# An antibody against the acidic face of an Rrf2 regulator

How does an antibody hold a surface crowded with carboxylates? Acidic side chains are well solvated, and covering them costs energy unless the binder replaces their water with suitable partners. This site, on an Rrf2 family transcriptional regulator from Calditrichota, has a run of aspartates and glutamates, with hydrophobic and basic residues close by.

Target sequence, possibly a single domain: MQLSMLGEYSLRAMLFLANEKDGTIVRISDIADEWDIPEKFLRKIIPMLNNAGLIQTIRGKNGGVRLAKNAEMITPLHILEAVEGEYVLHRCFIDNKLCQRSSWCAMHIFWRETQQKFKELLSSKTLLQLVEEIRESKRHLKQSARTISEMSVED

Starting antibody Fv: VH: QVQLQQPGAELVRPGASVKLSCKASGYSSRLGNVNWFKQRPDQGLEWIGRIGSHFEFTHYNQKFKDKAILTVDRSSSTAYMQLSSLTSEDSAVYYCTRRWTGEDSGYPLLYWGQGTSVTVSS VL: DVVMTQTPLSLPVSLGDQASISCRSSQTVLDDDGNNLLHWYLQKPGQSPKLLIYKASNRFSGVPDRFSGSGSGTDFTLKISRVEAEDLGVYFCSQFNDDQYTFGGGTKLEIK

The predicted pose of the binder on its target:
Amino acid sequence: MQLSMLGEYSLRAMLFLANEKDGTIVRISDIADEWDIPEKFLRKIIPMLNNAGLIQTIRGKNGGVRLAKNAEMITPLHILEAVEGEYVLHRCFIDNKLCQRSSWCAMHIFWRETQQKFKELLSSKTLLQLVEEIRESKRHLKQSARTISEMSVED
Amino acid sequence: QVQLQQPGAELVRPGASVKLSCKASGYSSRLGNVNWFKQRPDQGLEWIGRIGSHFEFTHYNQKFKDKAILTVDRSSSTAYMQLSSLTSEDSAVYYCTRRWTGEDSGYPLLYWGQGTSVTVSS
Amino acid sequence: DVVMTQTPLSLPVSLGDQASISCRSSQTVLDDDGNNLLHWYLQKPGQSPKLLIYKASNRFSGVPDRFSGSGSGTDFTLKISRVEAEDLGVYFCSQFNDDQYTFGGGTKLEIK
């Protein structure tokens, strides 16, 4: 299973915004630069995130984007569904008419449970938790690299 | 409008390490996504890697993954590259750069530091 | 794994001559939108490279119109219609693809 480019770039953009102080307005070009996202593609994503109520767009000379909700209230599932739509793992869930056996089919029950667990995993962390985990991971890498570098300087 | 400042020269011994700095200044103090290049005399430019200043994610040329460590200090708008286990092959000019991210630019490297000349001699 | 090959390695000229520098990539430099992600730089002695041409044919701001770029896909050319003393130095082509930069080996433009 692989995220689409819309999903991947949307998660990256939202992580950038969540790493700013609350209320910070960020230029779209700064997000694109940090994550190596084509700016045109990012500008396609922005309306989708805005329509889902995840970001606010601000016009003008000092304009840009910011989070519309607290990062504690946003999950990867919210972001992915905003740009890709509701995840459906099996065609029986697209339209009940496609699978007339849905109420008694063991395969239908299996895929329903699997789909629910997949959505639960995507909701298991908030955007804020993800940002803090990235920050903590980078602090540990810096400490380890500094120690190793200091040892290697002695030849 | 971004200026990248690098020290002019470093003289180091074989086997040692050196930490090269790249300080951003000018209109925008945001360090951005900093790329590093190596240029030996009469040679082309080799991409070493890049670091995004916001989350400090690094991307390395595989050739340099065991040679270079990229870091940033966001509070001072300074990017760093540490080169380890230096040999004569590491004697070169090292540039930090930022790309132009303007609409449909194609990401050319617009902003260059003046380069740091590293000389490894015994 | 893109290889950028420049020819010639050295280009002696007289002032006022036309100069032509070739760059060939081992793979297409086209992006999904049909843009050639190929850029040209000039490095004068003791200086860092300066951007001249981006996306194969677009002159960067302040670059004289005697510089022109052309080509598509894998074969690119930089032309200088009338070489001036300030044009001397080493010319590089580069590509940007998948977050990686690759430079050609350079072409030194010098006086005969």

All structures and outcomes here are model predictions; none comes from an experiment. Binder residues are marked HC (heavy chain) or LC (light chain), and unmarked residues belong to the target. Numbering is sequential along each chain. Each variant is built on the working design, the best so far, and compared with it.

## CDR-H1 and CDR-H2

Q: HC Arg30 forms salt bridges with Glu20 and Asp30. HC Glu56 forms one with Lys142 and bonds to Lys138 through its backbone. What happens with HC R30P and HC E56D together?

A: The variant ranks worse, and the starting design stays. The model cannot place the binder reliably, so there are no new contacts to read. Proline removes a charge and constrains the backbone, while aspartate shortens an acid's reach; either could be responsible.

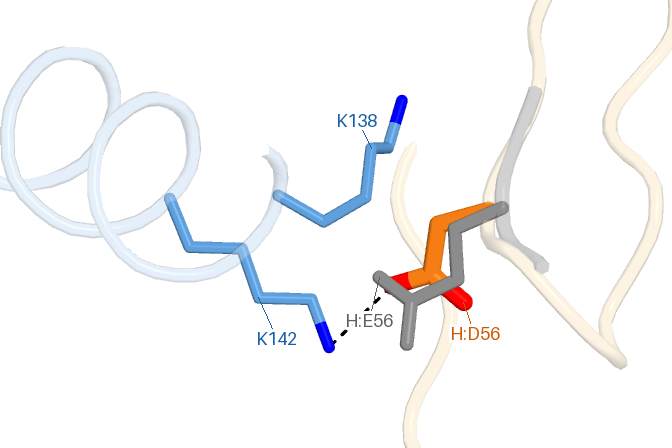
HC E56D beside target Lys138 and Lys142, with the old side chain gray, the new one orange and target residues blue. Throughout, dashed lines are the polar contacts of just the one model drawn; the text goes by what most predictions agree on, which may be fewer bonds.

Q: HC His54 lies against Phe16, Asn19 and Glu34, with hydrogen bonds that include Asn19 and Glu20. HC Tyr107, in CDR-H3, bonds to the Ile37 backbone. How do HC H54N and HC Y107F fare as a pair?

A: The modelled interface improves, and both edits enter the working design. HC Asn54 keeps the Glu20 bond and adds one to the Phe16 backbone, while HC Phe107 only grazes Asp33. A compact amide may fit this polar niche more easily, but the credit cannot be divided between the edits.

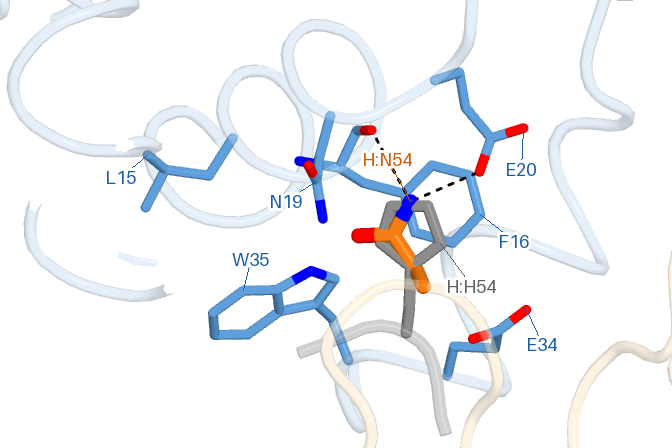
HC H54N among target Leu15, Phe16, Asn19, Glu20, Glu34 and Trp35.

Q: HC Arg30 now touches Phe16 and pairs with Glu20, Asp30 and Glu34. What does HC R30Y do?

A: It is expected to help, and it is carried forward. The tyrosine lies against Phe16, Asp30, Asp33 and Glu34, and hydrogen-bonds to both the side chain and backbone of Glu34. Neighbouring loops gain contacts too, including HC Thr101 with Ala32. Exposed salt bridges often yield little once desolvation is paid for, so a ring that covers surface and still offers a hydroxyl may be the better bargain.

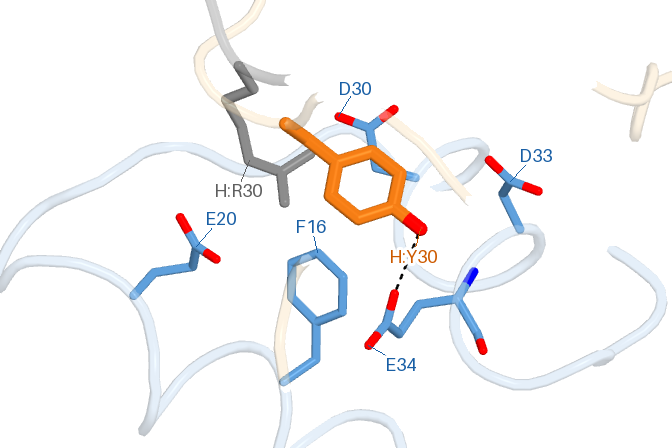
HC R30Y with target Phe16, Glu20, Asp30, Asp33 and Glu34.

Q: HC Asn33 sits against Asp33, and each hydrogen-bonds to the other's backbone. What comes of HC N33Y?

A: The modelled interface deteriorates, so the asparagine stays. The ring touches Asp33 and Glu34, but the hydrogen bonds disappear and the binder moves, drawing HC Tyr30 away from both residues. Tyrosine is probably too bulky for this close approach to the target's backbone.

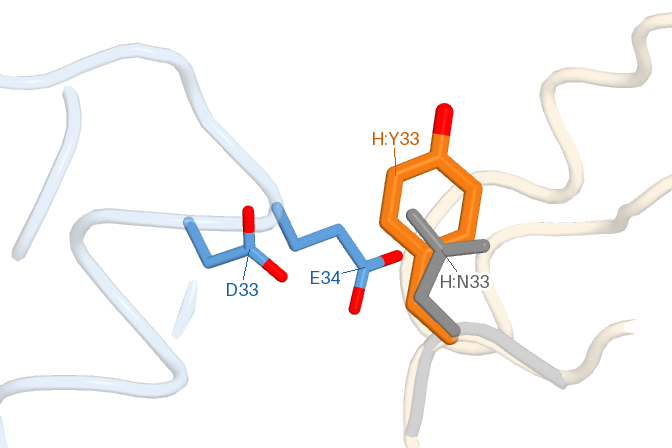
HC N33Y near target Asp33 and Glu34, with the old binder superposed on the new pose.

Q: HC Phe55 nestles among Leu15, Asn19, Trp35, Val131 and Ile134, and its backbone bonds to Glu34. How does HC F55H compare?

A: This variant ranks worse and is set aside. Histidine keeps Trp35 and adds a bond to the Glu34 backbone, but loses Leu15, Asn19, Val131 and Ile134. The smaller, more polar ring apparently fills this largely hydrophobic pocket less well.

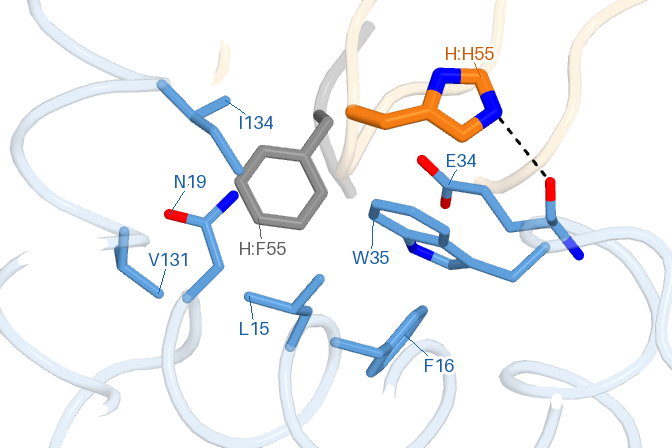
HC F55H with target Leu15, Phe16, Asn19, Glu34, Trp35, Val131 and Ile134.

Q: HC Asn33 has its hydrogen bonds to Asp33, and LC Asp99, in CDR-L3, sits near the similarly charged Asp36. What follows from combining HC N33F and LC D99Y?

A: The pair is expected to hurt badly, and neither is kept. HC Phe33 touches Asp33 and Glu34 without hydrogen bonds, and the binder again moves at the expense of HC Tyr30. LC Tyr99 just brushes Asp36. The resemblance to HC N33Y casts suspicion on the bulky ring at HC position 33, though the light-chain edit is not isolated.

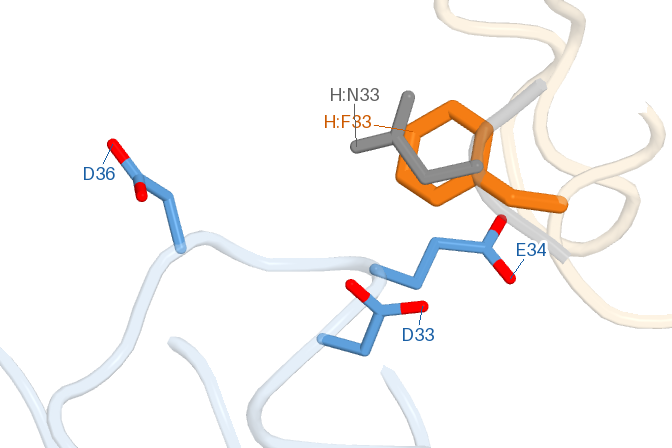
HC N33F with target Asp33, Glu34 and Asp36.

Q: HC Ser29 makes only glancing contact with Glu20 and Thr24. What is the effect of HC S29R?

A: It ranks far worse, and the serine remains. No trustworthy pose emerges, so contacts cannot explain the result. Despite the nearby acid, arginine may crowd the site or disturb the loop that presents HC Tyr30.

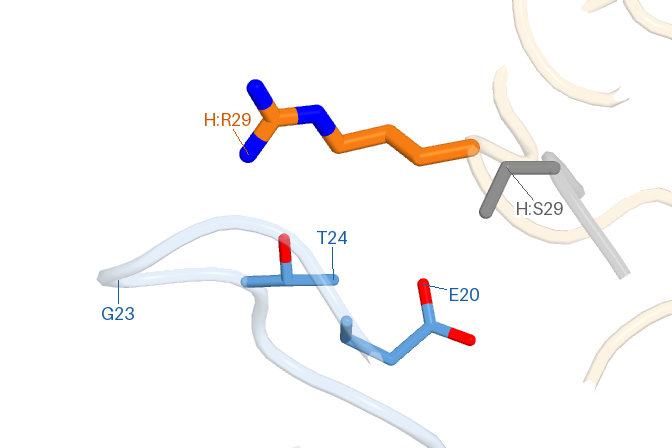
HC S29R near target Glu20, Gly23 and Thr24.

## CDR-H3 along Ala32 to Glu39

Q: HC Thr101 rests against Ala32, Asp33 and Glu39, and hydrogen-bonds to Glu39. What does HC T101H bring?

A: The modelled interface deteriorates sharply, and the edit is dropped. Histidine bonds to Ser29 and Asp30 instead, giving up the threonine's partners, while HC Tyr30 loses contacts with Asp33 and Glu34. The larger side chain seems to find new bonds only by disturbing the surrounding fit.

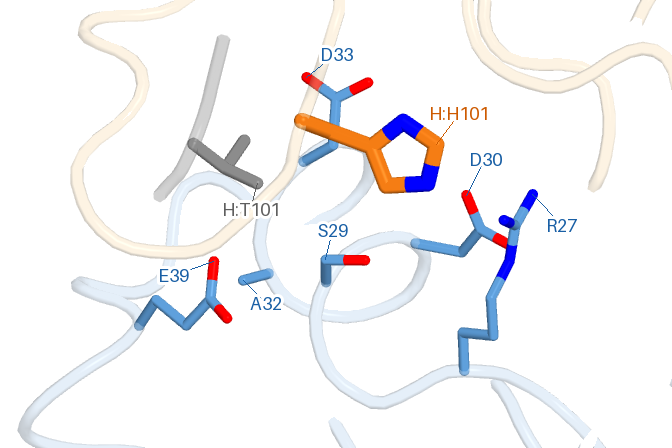
HC T101H with target Arg27, Ser29, Asp30, Ala32, Asp33 and Glu39.

Q: Start again from HC Thr101, against Ala32 and Asp33 and bonded to Glu39. What about HC T101I?

A: This is also expected to hurt greatly, so threonine stays. The model finds no dependable placement. Isoleucine shares threonine's branching but is larger and lacks the hydroxyl. Together, the two variants suggest that the position needs both small size and a hydrogen-bond donor.

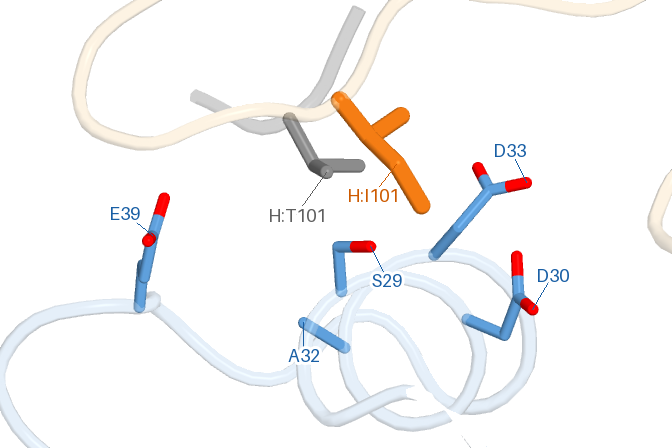
HC T101I with target Ser29, Asp30, Ala32, Asp33 and Glu39.

Q: In the working design, HC Phe107 now lies against Asp36 and Ile37. How does HC F107V fare?

A: It ranks much worse and is discarded. Valine makes no consistent contact with the target, and HC Tyr30 again loses contacts with Asp33 and Glu34. The ring probably supplies reach and also helps seat the rest of the binder.

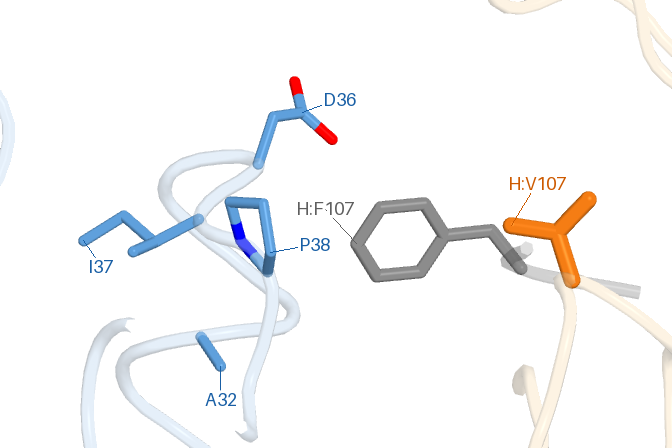
HC F107V with target Ala32, Asp36, Ile37 and Pro38.

Q: Leucine is longer than valine. With HC Phe107 still against Asp36 and Ile37, what does HC F107L do?

A: The modelled interface deteriorates markedly, and phenylalanine is retained. Leucine merely skims Asp33. HC Thr101 turns toward Ser29 and Asp30, while HC Tyr30 and HC Asn33 each lose a hydrogen bond. Hydrophobicity alone seems insufficient; the ring's size and flat shape may be what count.

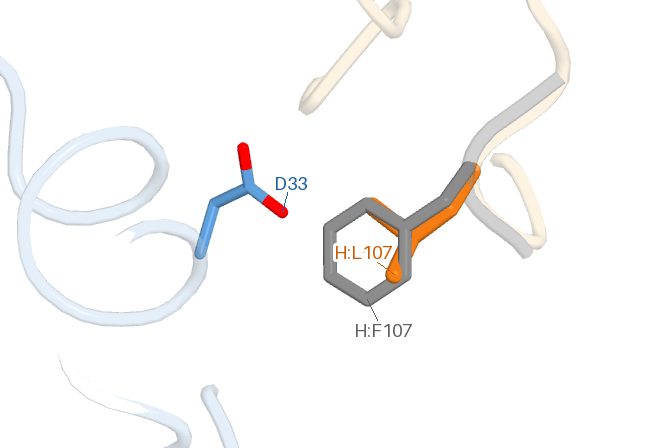
HC F107L near target Asp33, with the old binder overlaid on the new pose.

## The Pro38 loop and the acidic helix

Q: LC Asp32, in CDR-L1, has no regular partner on the target. What happens with LC D32Y?

A: The variant ranks better and becomes the working design. The tyrosine reaches Pro38, Lys40 and Phe41. Proline, phenylalanine and the hydrocarbon stem of lysine all suit an aromatic ring, so the gain plausibly comes from extending the interface onto this patch.

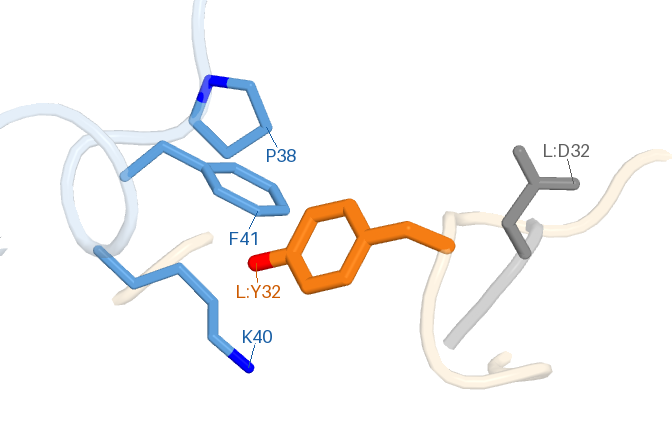
LC D32Y with target Pro38, Lys40 and Phe41.

Q: With LC Tyr32 in place, HC Phe107 still meets Asp36 and Ile37. How does HC F107L fare in this setting?

A: Again it is expected to hurt severely, and it is not adopted. Leucine scarcely reaches Asp33, the binder is displaced, and HC Tyr30 loses contacts with Asp33 and Glu34. Salt bridges appear from HC Arg98 to Asp30 and from HC Asp104 to Lys40, but HC Arg74 comes near the positive Arg135. The added light-chain contact does not appear to make the ring dispensable.

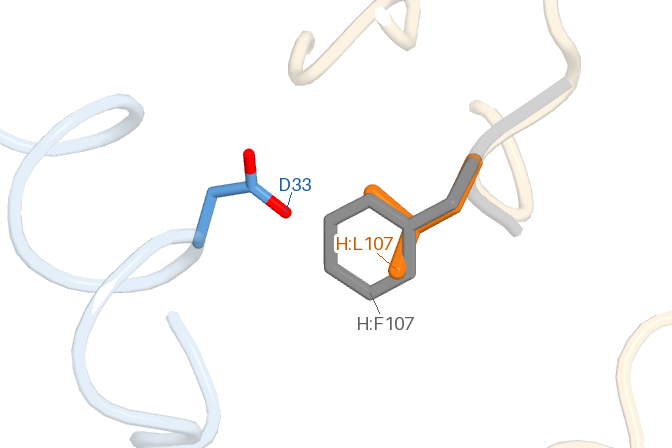
HC F107L beside target Asp33, with the previous binder aligned to the new pose.

Q: HC Asn33 still lies against Asp33, sharing backbone hydrogen bonds with it. What does HC N33H change?

A: The ranking is essentially unchanged, so the working design keeps asparagine. Histidine preserves the bonds to Asp33 and adds one to the Glu34 backbone. Unlike tyrosine and phenylalanine, it is compact and has polar atoms near where asparagine carries them, which may explain why it is tolerated.

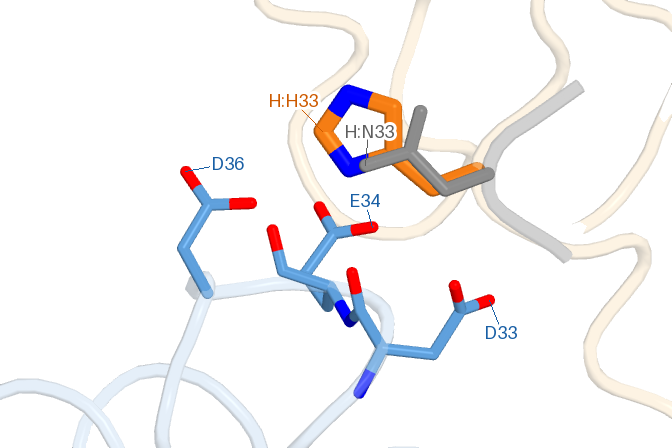
HC N33H with target Asp33, Glu34 and Asp36.

Q: HC Phe57 covers Trp35, Ile134 and Lys138. What is the result of HC F57M?

A: The modelled interface deteriorates, and the edit is left behind. Methionine retains only a faint contact with Lys138, and HC Tyr30 loses contacts with Asp33 and Glu34. A flexible chain probably cannot cover this patch as a rigid ring does.

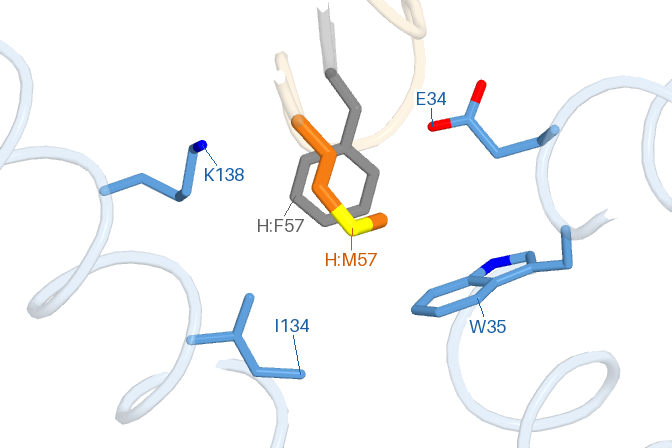
HC F57M with target Glu34, Trp35, Ile134 and Lys138.

Q: HC Arg98 forms a salt bridge with Asp33. How does HC R98Y compare?

A: It ranks about the same, and arginine stays. The tyrosine has no lasting target contact, and LC Tyr32 loses Pro38 and Lys40. The contacts do not explain why this costs so little, although HC Arg99 also pairs with Asp33 in the working design and may make this bridge redundant.

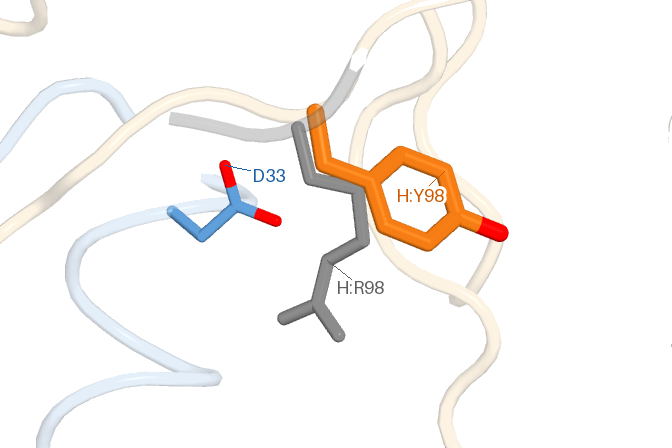
HC R98Y near target Asp33.

## The whole interface

The best design carries HC R30Y, HC H54N, HC Y107F and LC D32Y. It ranks far better than the start, and its interface is predicted with confidence.

Final sequence: VH: QVQLQQPGAELVRPGASVKLSCKASGYSSYLGNVNWFKQRPDQGLEWIGRIGSNFEFTHYNQKFKDKAILTVDRSSSTAYMQLSSLTSEDSAVYYCTRRWTGEDSGFPLLYWGQGTSVTVSS VL: DVVMTQTPLSLPVSLGDQASISCRSSQTVLDYDGNNLLHWYLQKPGQSPKLLIYKASNRFSGVPDRFSGSGSGTDFTLKISRVEAEDLGVYFCSQFNDDQYTFGGGTKLEIK

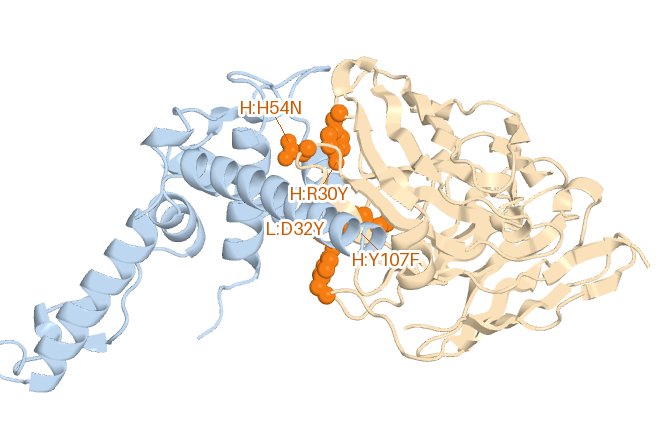
The final complex, with the target pale blue, the binder pale orange and side chains that differ from the start as orange spheres.

What, then, does this target want? The predictions favor aromatic rings around a closely fitted polar centre. HC Tyr30 covers Phe16 and the acidic helix while bonding to Glu34. HC Phe55 and HC Phe57 occupy the hydrophobic patch around Trp35 and Ile134, HC Phe107 meets Asp36 and Ile37, and LC Tyr32 reaches Pro38, Lys40 and Phe41.

Between the rings, the predictions favor compact hydrogen-bonding side chains: asparagine or histidine at HC position 33 and threonine at HC position 101. HC Asn54 fits this pattern, though it is never tested alone. HC Arg50 and HC Arg99 supply countercharges for Asp36, and HC Arg99 does so for Asp33 as well, while the HC Arg98 bridge appears expendable.

The predictions argue against large rings at HC position 33, histidine or isoleucine in place of HC Thr101, arginine in place of HC Ser29, and smaller or more flexible substitutes for the phenylalanines. Above all, they disfavor edits that loosen HC Tyr30 from Asp33 and Glu34, a loss shared by many of the lower-ranked variants.